# Side-chain swaps in a minibinder against a carboxypeptidase regulatory-like domain

The binder covers a face of β-strands and neighbouring loops on a carboxypeptidase regulatory-like domain-containing protein from Pirellulaceae. Glycines, small polar residues and hydrophobic side chains make up much of this surface, with several lysines and an arginine around it.

Target: MLSRSIRMGLLVLATLVLCGCNAQDGLQRASVDGTVTVDGVPVEMGSITFIPTDGTIGPATGGKIVDGKYQIHASDGPVPGQHLVQIMGRRGTGKFKQEKLEGEIVNTEIIEEMVPKKYRGKSELKHKVQAGTNTLNFDLTTDD

Starting binder, 70 residues: MDEDDFLDFLMYAIVFIDFSDDLELVEFLFVNAERIAYEFPKKFKSEESKKYARSQIELLKRRYEKKLKR

Backbone model:
Amino acid sequence: MLSRSIRMGLLVLATLVLCGCNAQDGLQRASVDGTVTVDGVPVEMGSITFIPTDGTIGPATGGKIVDGKYQIHASDGPVPGQHLVQIMGRRGTGKFKQEKLEGEIVNTEIIEEMVPKKYRGKSELKHKVQAGTNTLNFDLTTDD
Amino acid sequence: MDEDDFLDFLMYAIVFIDFSDDLELVEFLFVNAERIAYEFPKKFKSEESKKYARSQIELLKRRYEKKLKR
Repeated sequence: MLSRSIRMGLLVLATLVLCGCNAQDGLQRASVDGTVTVDGVPVEMGSITFIPTDGTIGPATGGKIVDGKYQIHASDGPVPGQHLVQIMGRRGTGKFKQEKLEGEIVNTEIIEEMVPKKYRGKSELKHKVQAGTNTLNFDLTTDD
Repeated sequence: MDEDDFLDFLMYAIVFIDFSDDLELVEFLFVNAERIAYEFPKKFKSEESKKYARSQIELLKRRYEKKLKR
């Protein structure tokens, strides 16, 4: 009887400590979704990263880019404020070649171009994330 | 390897981890990226570059951990 009450009390104490740590997240995170293209062609496989900058305090966040689209849910999203945006990935060229595969002629897209280096690790893309839901589309170019 | 090449490596590693089905290769890539990430920030001269590298490393770890969960 007494040992059950003591064990229940210890569980409650442990739960309160854990809840206390989680209950004070303090971060009002936003969601971000949108598109990523290079010269109008979708980034087929990639990653987009938001890094807080210019006085914005929070963790780096990001999501994968699939067929030119990305979505970062608020549960893992960036805090409101200014962010540096870094984009890595590859796109189709929009160019096709004819290949002979087992006696058939097929049109195969040439997929070999990466997102331009100017948008990667030392990107200068900046966007202000607003509270709530953001739609941010990135129309990138290969111009050097 | 300079700062730009290292940042590109980290970003490419994130893409590879997200899209690969070869978990042994993913683990190999992650372990090597983590080892390089431990050694290479000591050579960075810019605080901005160090910040970006740390941010990418932390994101890489989260993506790898998500990849292991079923």

Binder helix 1 runs from the target's basic loop (Lys117, Arg120, Lys122) across Met88 to Met45 and Lys64, while helix 3 lies over target Thr49, Ile51 and residues 60 to 63. Every structure here is computed, and every change in binding is a model's prediction. Each mutant is compared with the parent, meaning the best design up to that point.

## p.Phe19Met

Predicted affinity is far lower with this helix 1 swap. The parent's Phe19 rests against target Met45, Gly46, Lys64 and Val66, whereas the mutant cannot be placed reliably on the target. Methionine is also hydrophobic, but its flexible chain probably substitutes poorly for a rigid, flat ring.

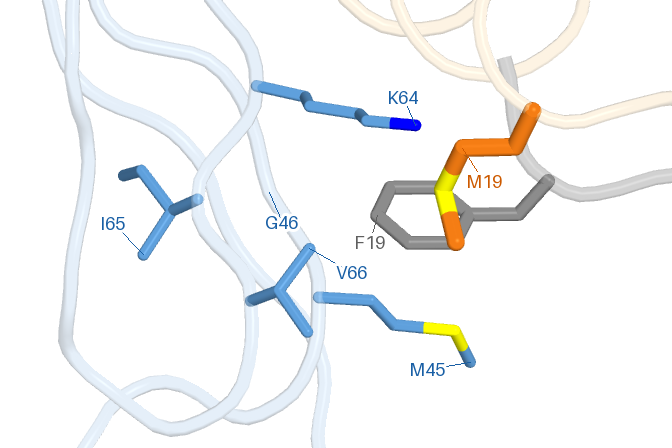
Close-up of p.Phe19Met near target Met45, Gly46, Lys64 and Val66, with the old side chain gray, the new one orange and target residues blue. Dashes in these pictures mark polar contacts in a single prediction; the text goes by what most predictions agree on, which may be fewer bonds.

## p.Phe19Ile

Isoleucine here is predicted to be severely damaging. Again no trustworthy binding arrangement emerges, so there are no new contacts to read. Two aliphatic replacements faring so badly suggests that the patch around target Gly46 needs a broad aromatic face.

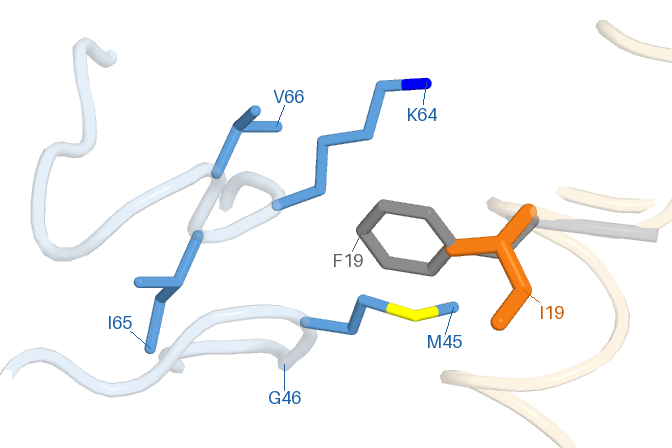
The p.Phe19Ile mutant laid onto the parent's pose, beside target Met45, Gly46, Lys64 and Val66.

## p.Met11Gln

This swap in mid-helix 1 is predicted to be tolerated. Met11 touches target Gln86, Ile87, Met88 and Arg120. Glutamine keeps the last two and hydrogen-bonds to the backbone of target Gly121, perhaps offsetting the lost packing. With no clear gain, methionine stays.

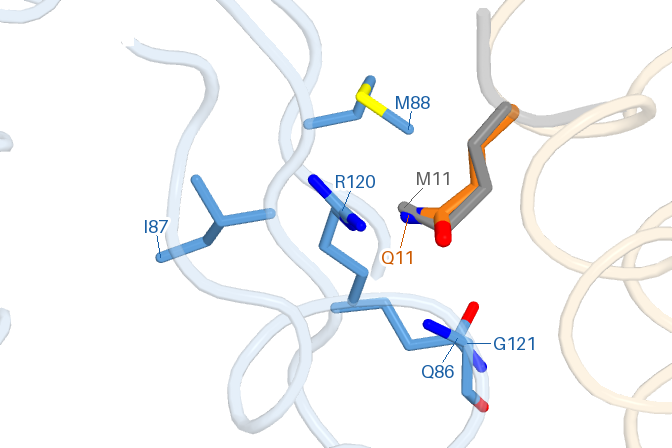
Position 11 in p.Met11Gln, with target Gln86, Ile87, Met88, Arg120 and Gly121.

## p.Leu59Tyr

Predicted affinity is higher with tyrosine at this helix 3 position. Leucine reaches only target Thr49, but tyrosine also covers Ala60, Thr61 and Gly62 and hydrogen-bonds to the backbone of Gly62 and Gly63. Glycines leave the main chain exposed, which plausibly suits a flat ring with a polar tip. This mutant becomes the parent.

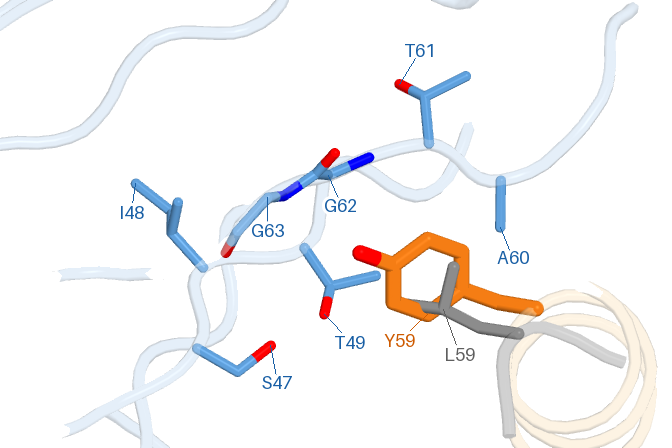
The p.Leu59Tyr swap beside target Thr49 and the stretch from Ala60 to Gly63.

## p.Ser55Thr

Adding this methyl group to helix 3 lowers predicted affinity. Both residues contact target Ile51, but binder Gln56 stops packing against target Gln86, and binder Tyr59 loses its hydrogen bond to target Gly62. The branched side chain may nudge the helix out of position. Serine is kept.

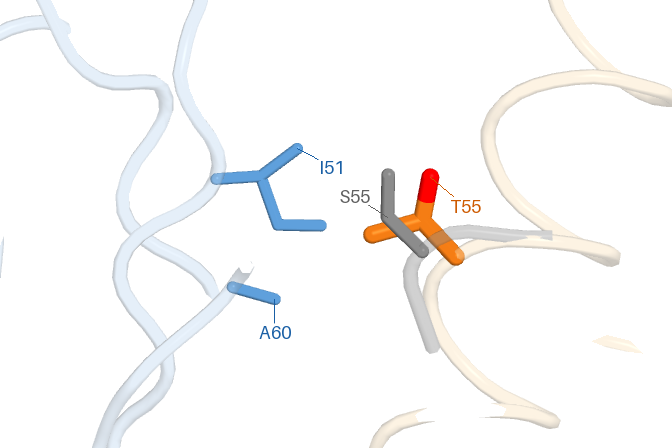
View of p.Ser55Thr with target Ile51 and Ala60.

## p.Glu3Tyr and p.Leu7Tyr

Together, these swaps near the start of helix 1 are predicted to be highly damaging. Glu3 forms a salt bridge with target Lys122, while Tyr3 finds no lasting partner. Tyr7 keeps leucine's contact with target Gly121 but not with Lys122, and binder Asp5 loses its salt bridge to target Lys117. A looser hold on the basic loop is a likely cause, though neither swap can be blamed individually. Both are dropped.

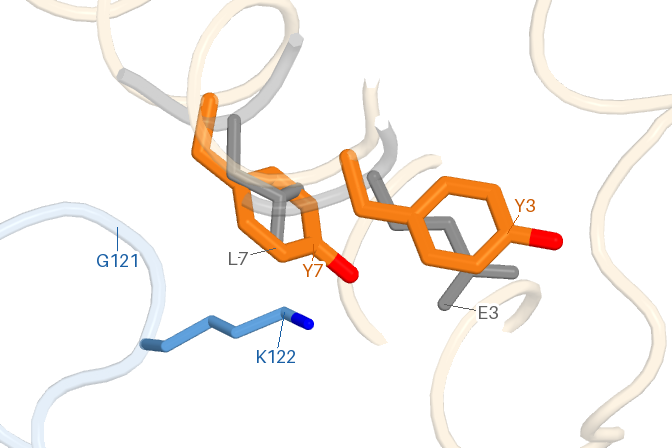
The p.Glu3Tyr and p.Leu7Tyr pair beside target Gly121 and Lys122.

## p.Lys51Tyr

This helix 3 swap is predicted to be advantageous. The parent's lysine only grazes target Pro52. Tyrosine lies against target Ile51 and Pro52 and hydrogen-bonds to the proline's backbone. Aromatic rings pair well with proline, and this added packing seems to outweigh a hydrogen bond lost between binder Tyr52 and target Thr53. The swap is carried forward.

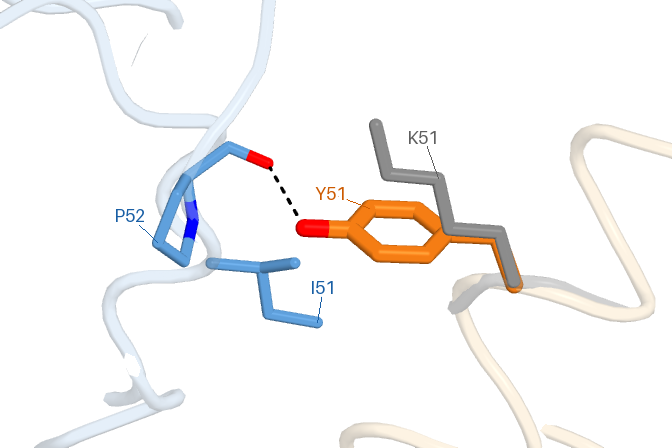
The p.Lys51Tyr swap at target Ile51 and Pro52, with the old binder laid onto the new pose.

## p.Leu7Phe

Predicted affinity is essentially unchanged. Phenylalanine meets the same target residues as leucine, Gly121 and Lys122. Elsewhere, binder Tyr52 regains its bond to target Thr53, while binder Asp4 and Asp5 lose their salt bridges to the basic loop. These changes may cancel, and the parent stands.

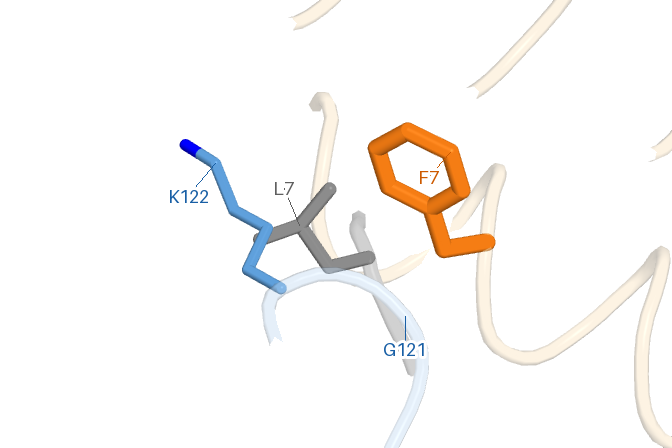
Close-up of p.Leu7Phe with target Gly121 and Lys122.

## p.Leu7Phe, p.Ile14Thr and p.Asp18Leu

The triple mutant in helix 1 has higher predicted affinity. Phe7 again sits against target Gly121 and Lys122, and Thr14, like isoleucine before it, only brushes target Ser47. Asp18 touches just target Lys64, whereas Leu18 contacts both Ser47 and Lys64 and hydrogen-bonds to that lysine through its backbone.

A lysine's long hydrocarbon stem is a reasonable partner for leucine, which makes Leu18 a plausible contributor, but no mutant isolates it. All three swaps enter the parent.

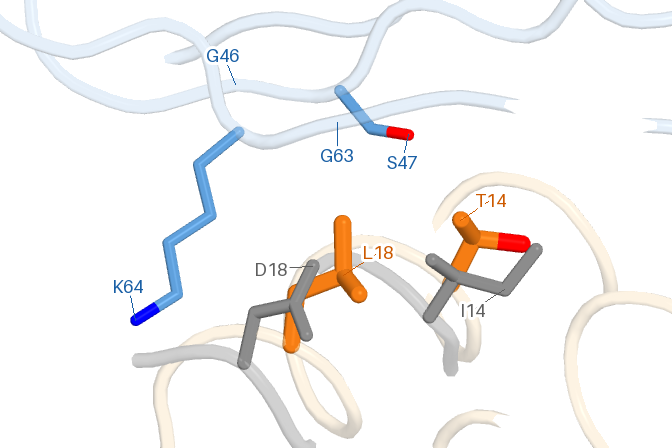
The p.Asp18Leu and p.Ile14Thr swaps near target Gly46, Ser47, Gly63 and Lys64.

## p.Gln56His and p.Arg63Glu

This helix 3 pair is predicted to be advantageous. Gln56 contacts and hydrogen-bonds to target Thr49, while His56 stays against Thr49 and bonds to target Gln86 instead. Arg63 only skims target Gly62 to Lys64, and Glu63 has no consistent contact. Binder Tyr12 also gains packing with target Met88 and Glu113.

Removing a positive charge near target Lys64 could help, as could the histidine's fit, but the two cannot be separated. Both are retained.

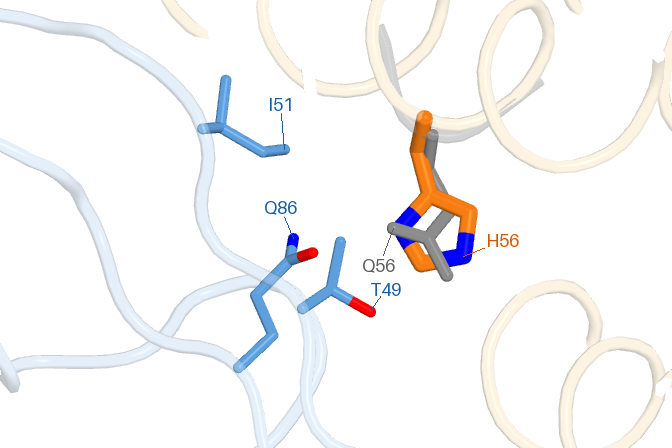
The p.Gln56His swap among target Thr49, Ile51 and Gln86.

## p.Glu3Ile and p.Phe19Tyr

Predicted affinity falls with these two helix 1 swaps. Ile3 gives up glutamate's salt bridge and packing with target Lys122. Tyr19 keeps target Met45 and Lys64, but trades phenylalanine's packing against Gly46 and Val66 for hydrogen bonds to the backbone of Gly46 and Ile65. Either the missing charge or the added hydroxyl could be responsible, and neither swap is kept.

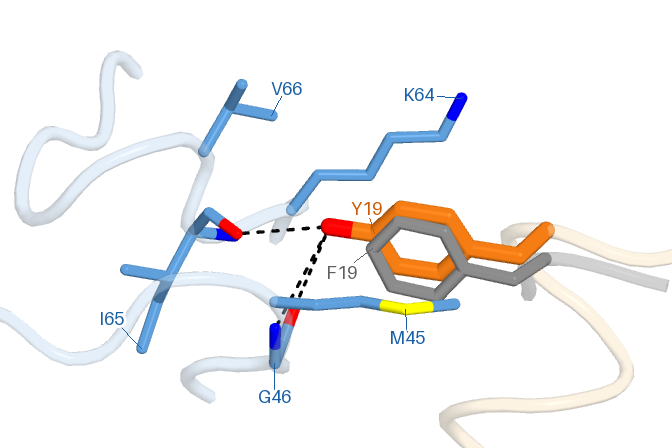
View of p.Phe19Tyr with target Met45, Gly46, Lys64, Ile65 and Val66.

## p.Phe7Leu and p.Glu48Tyr

This combination is predicted to be damaging. Leu7 keeps phenylalanine's contacts with target Gly121 and Lys122. In helix 3, Tyr48 removes a like-charge pairing between Glu48 and target Asp54 but gains no stable contact. Meanwhile binder Asp8 loses its salt bridge to target Lys117, and binder Tyr12 leaves target Glu113. Any relief from repulsion is apparently too small to compensate, so the parent remains.

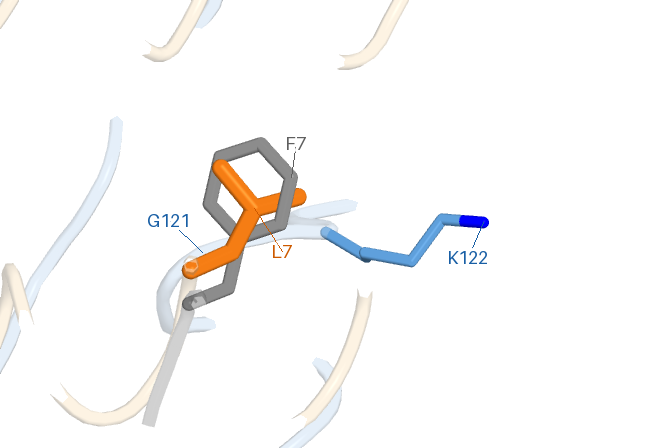
Close-up of p.Phe7Leu beside target Gly121 and Lys122.

## p.Tyr59Thr and p.Arg62Ile

Predicted affinity drops sharply for this helix 3 mutant. Thr59 still touches target Ala60 and Thr61, but loses tyrosine's packing with Thr49 and Gly62 and its hydrogen bond to Gly63. Ile62 cannot replace arginine's bond to the backbone of target Ala60 and makes no lasting contact. Both swaps weaken coverage of the same stretch, so their shares are unknown. Neither goes forward.

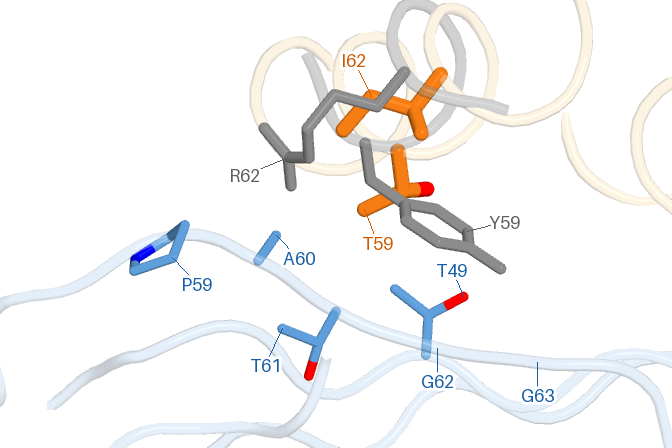
The p.Tyr59Thr and p.Arg62Ile pair with target Thr49 and Pro59 through Gly63.

## p.Phe7Leu

On its own, the return to leucine lowers predicted affinity. Position 7 still contacts target Gly121 and Lys122, so its own partners do not explain the result. The salt bridge from binder Asp8 to target Lys117 disappears again, hinting that the ring helps seat helix 1. Phe7 is kept, and since it is neutral in an earlier parent, its value appears to depend on the surrounding sequence.

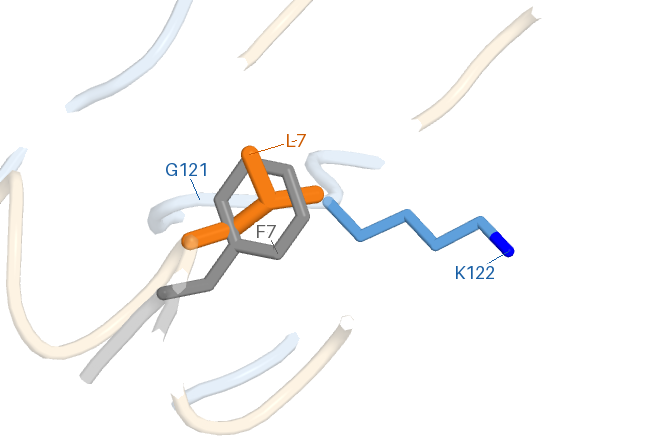
The single p.Phe7Leu swap with target Gly121 and Lys122.

## p.Tyr12Phe

Removing this hydroxyl from helix 1 is predicted to be tolerated. Tyr12 lies against target Met88 and Glu113, whereas phenylalanine makes only a glancing contact with Met88. That packing seems to contribute little. The parent keeps its tyrosine.

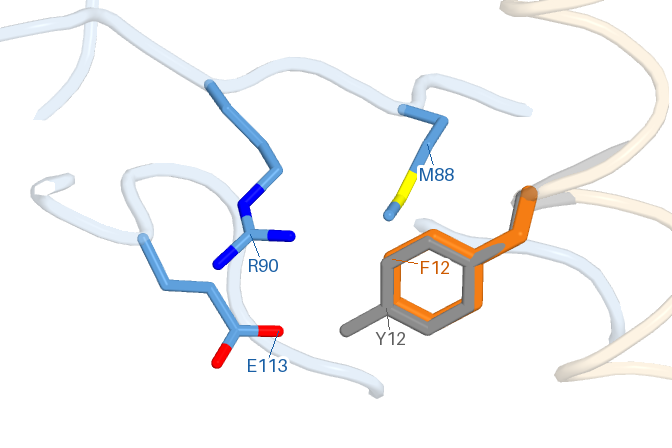
Position 12 in p.Tyr12Phe, near target Met88, Arg90 and Glu113.

## p.Tyr12Lys and p.His56Thr

The pair leaves predicted affinity about where it is. Lys12 keeps tyrosine's contact with target Met88 but not Glu113. Thr56 loses histidine's packing with target Thr49 yet preserves the hydrogen bond to Gln86, and binder Tyr59 regains its bond to target Gly62. Both positions look adaptable, although opposing effects could be hidden. The parent is unchanged.

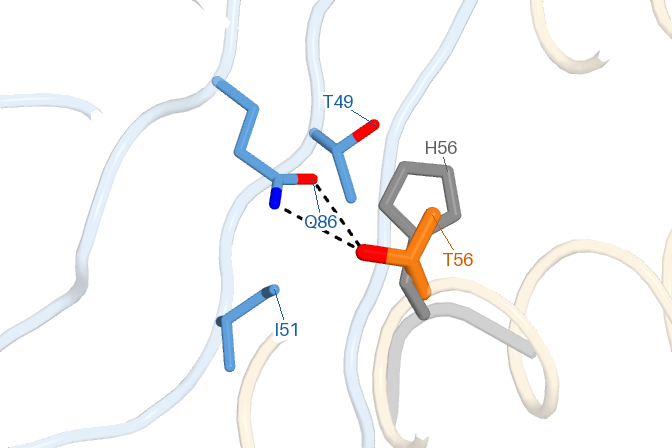
View of p.His56Thr with target Thr49, Ile51 and Gln86.

## p.Asp8Gln and p.Tyr59Ala

These swaps, in helices 1 and 3 respectively, are predicted to be very damaging. Gln8 lacks aspartate's salt bridge to target Lys117 and only grazes Arg120. Ala59 retains target Ala60 and Thr61 but loses tyrosine's reach to Thr49, Gly62 and Gly63. The binder shifts on the target, with its Asp4 switching from Lys122 to Lys117. Weakening both helices at once may let it slide, and neither swap is kept.

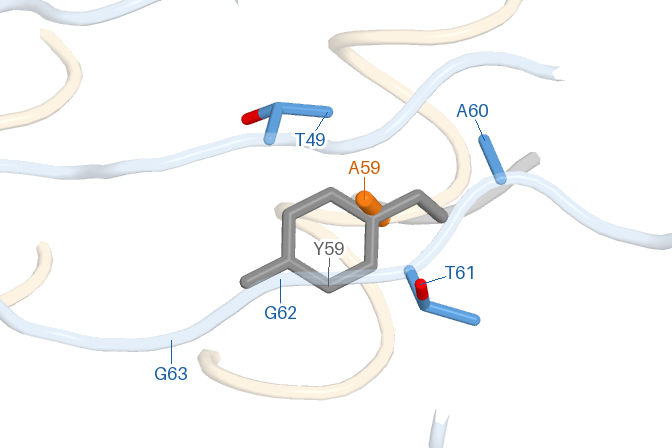
Close-up of p.Tyr59Ala with target Thr49 and Ala60 through Gly63.

## The resulting design

The best design carries p.Leu7Phe, p.Ile14Thr, p.Asp18Leu, p.Lys51Tyr, p.Gln56His, p.Leu59Tyr and p.Arg63Glu. Its predicted affinity is far higher than that of the starting binder, and its interface is modelled with confidence.

Final binder: MDEDDFFDFLMYATVFILFSDDLELVEFLFVNAERIAYEFPKKFKSEESKYYARSHIEYLKREYEKKLKR

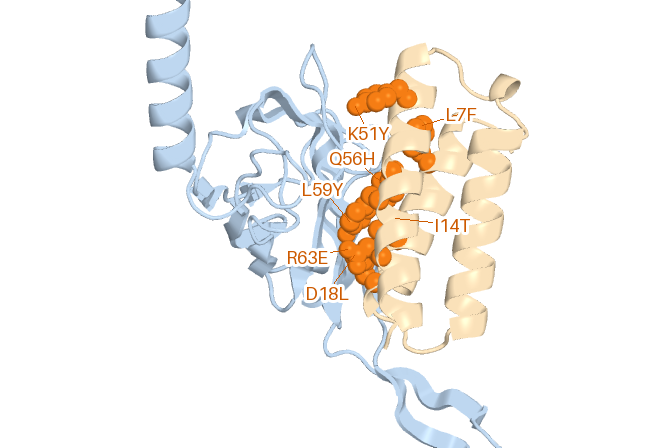
The whole final complex, with the target pale blue, the binder pale orange and side chains that differ from the start as orange spheres.

## What this target wants from a binder

The predictions favor aromatic rings over exposed backbone and shallow hydrophobic patches. The clearest cases are binder Phe19 over target Met45 and Gly46, Tyr59 along target Ala60 to Gly63, and Tyr51 against target Ile51 and Pro52. Both tyrosines combine packing with a hydrogen bond to the target's main chain. Phe7, against target Gly121 and Lys122, is preferred to leucine in the final context.

The favored design also faces the basic loop with acids: binder Glu3 and Asp4 pair with target Lys122, and Asp8 with Lys117. Mutants replacing Glu3, Asp8 or the backbone-binding Arg62 all have lower predicted affinity, though each carries a second swap. Thr14, Leu18, His56 and Glu63 are supported only as members of combinations.

There is more freedom at binder position 11, which accepts glutamine, and at 12, which accepts phenylalanine. Position 56 appears to accommodate different polar side chains able to bond with target Gln86. The predictions argue against methionine or isoleucine at 19, threonine in place of the small Ser55, and combinations that shrink Tyr59 or strip acids from the start of helix 1.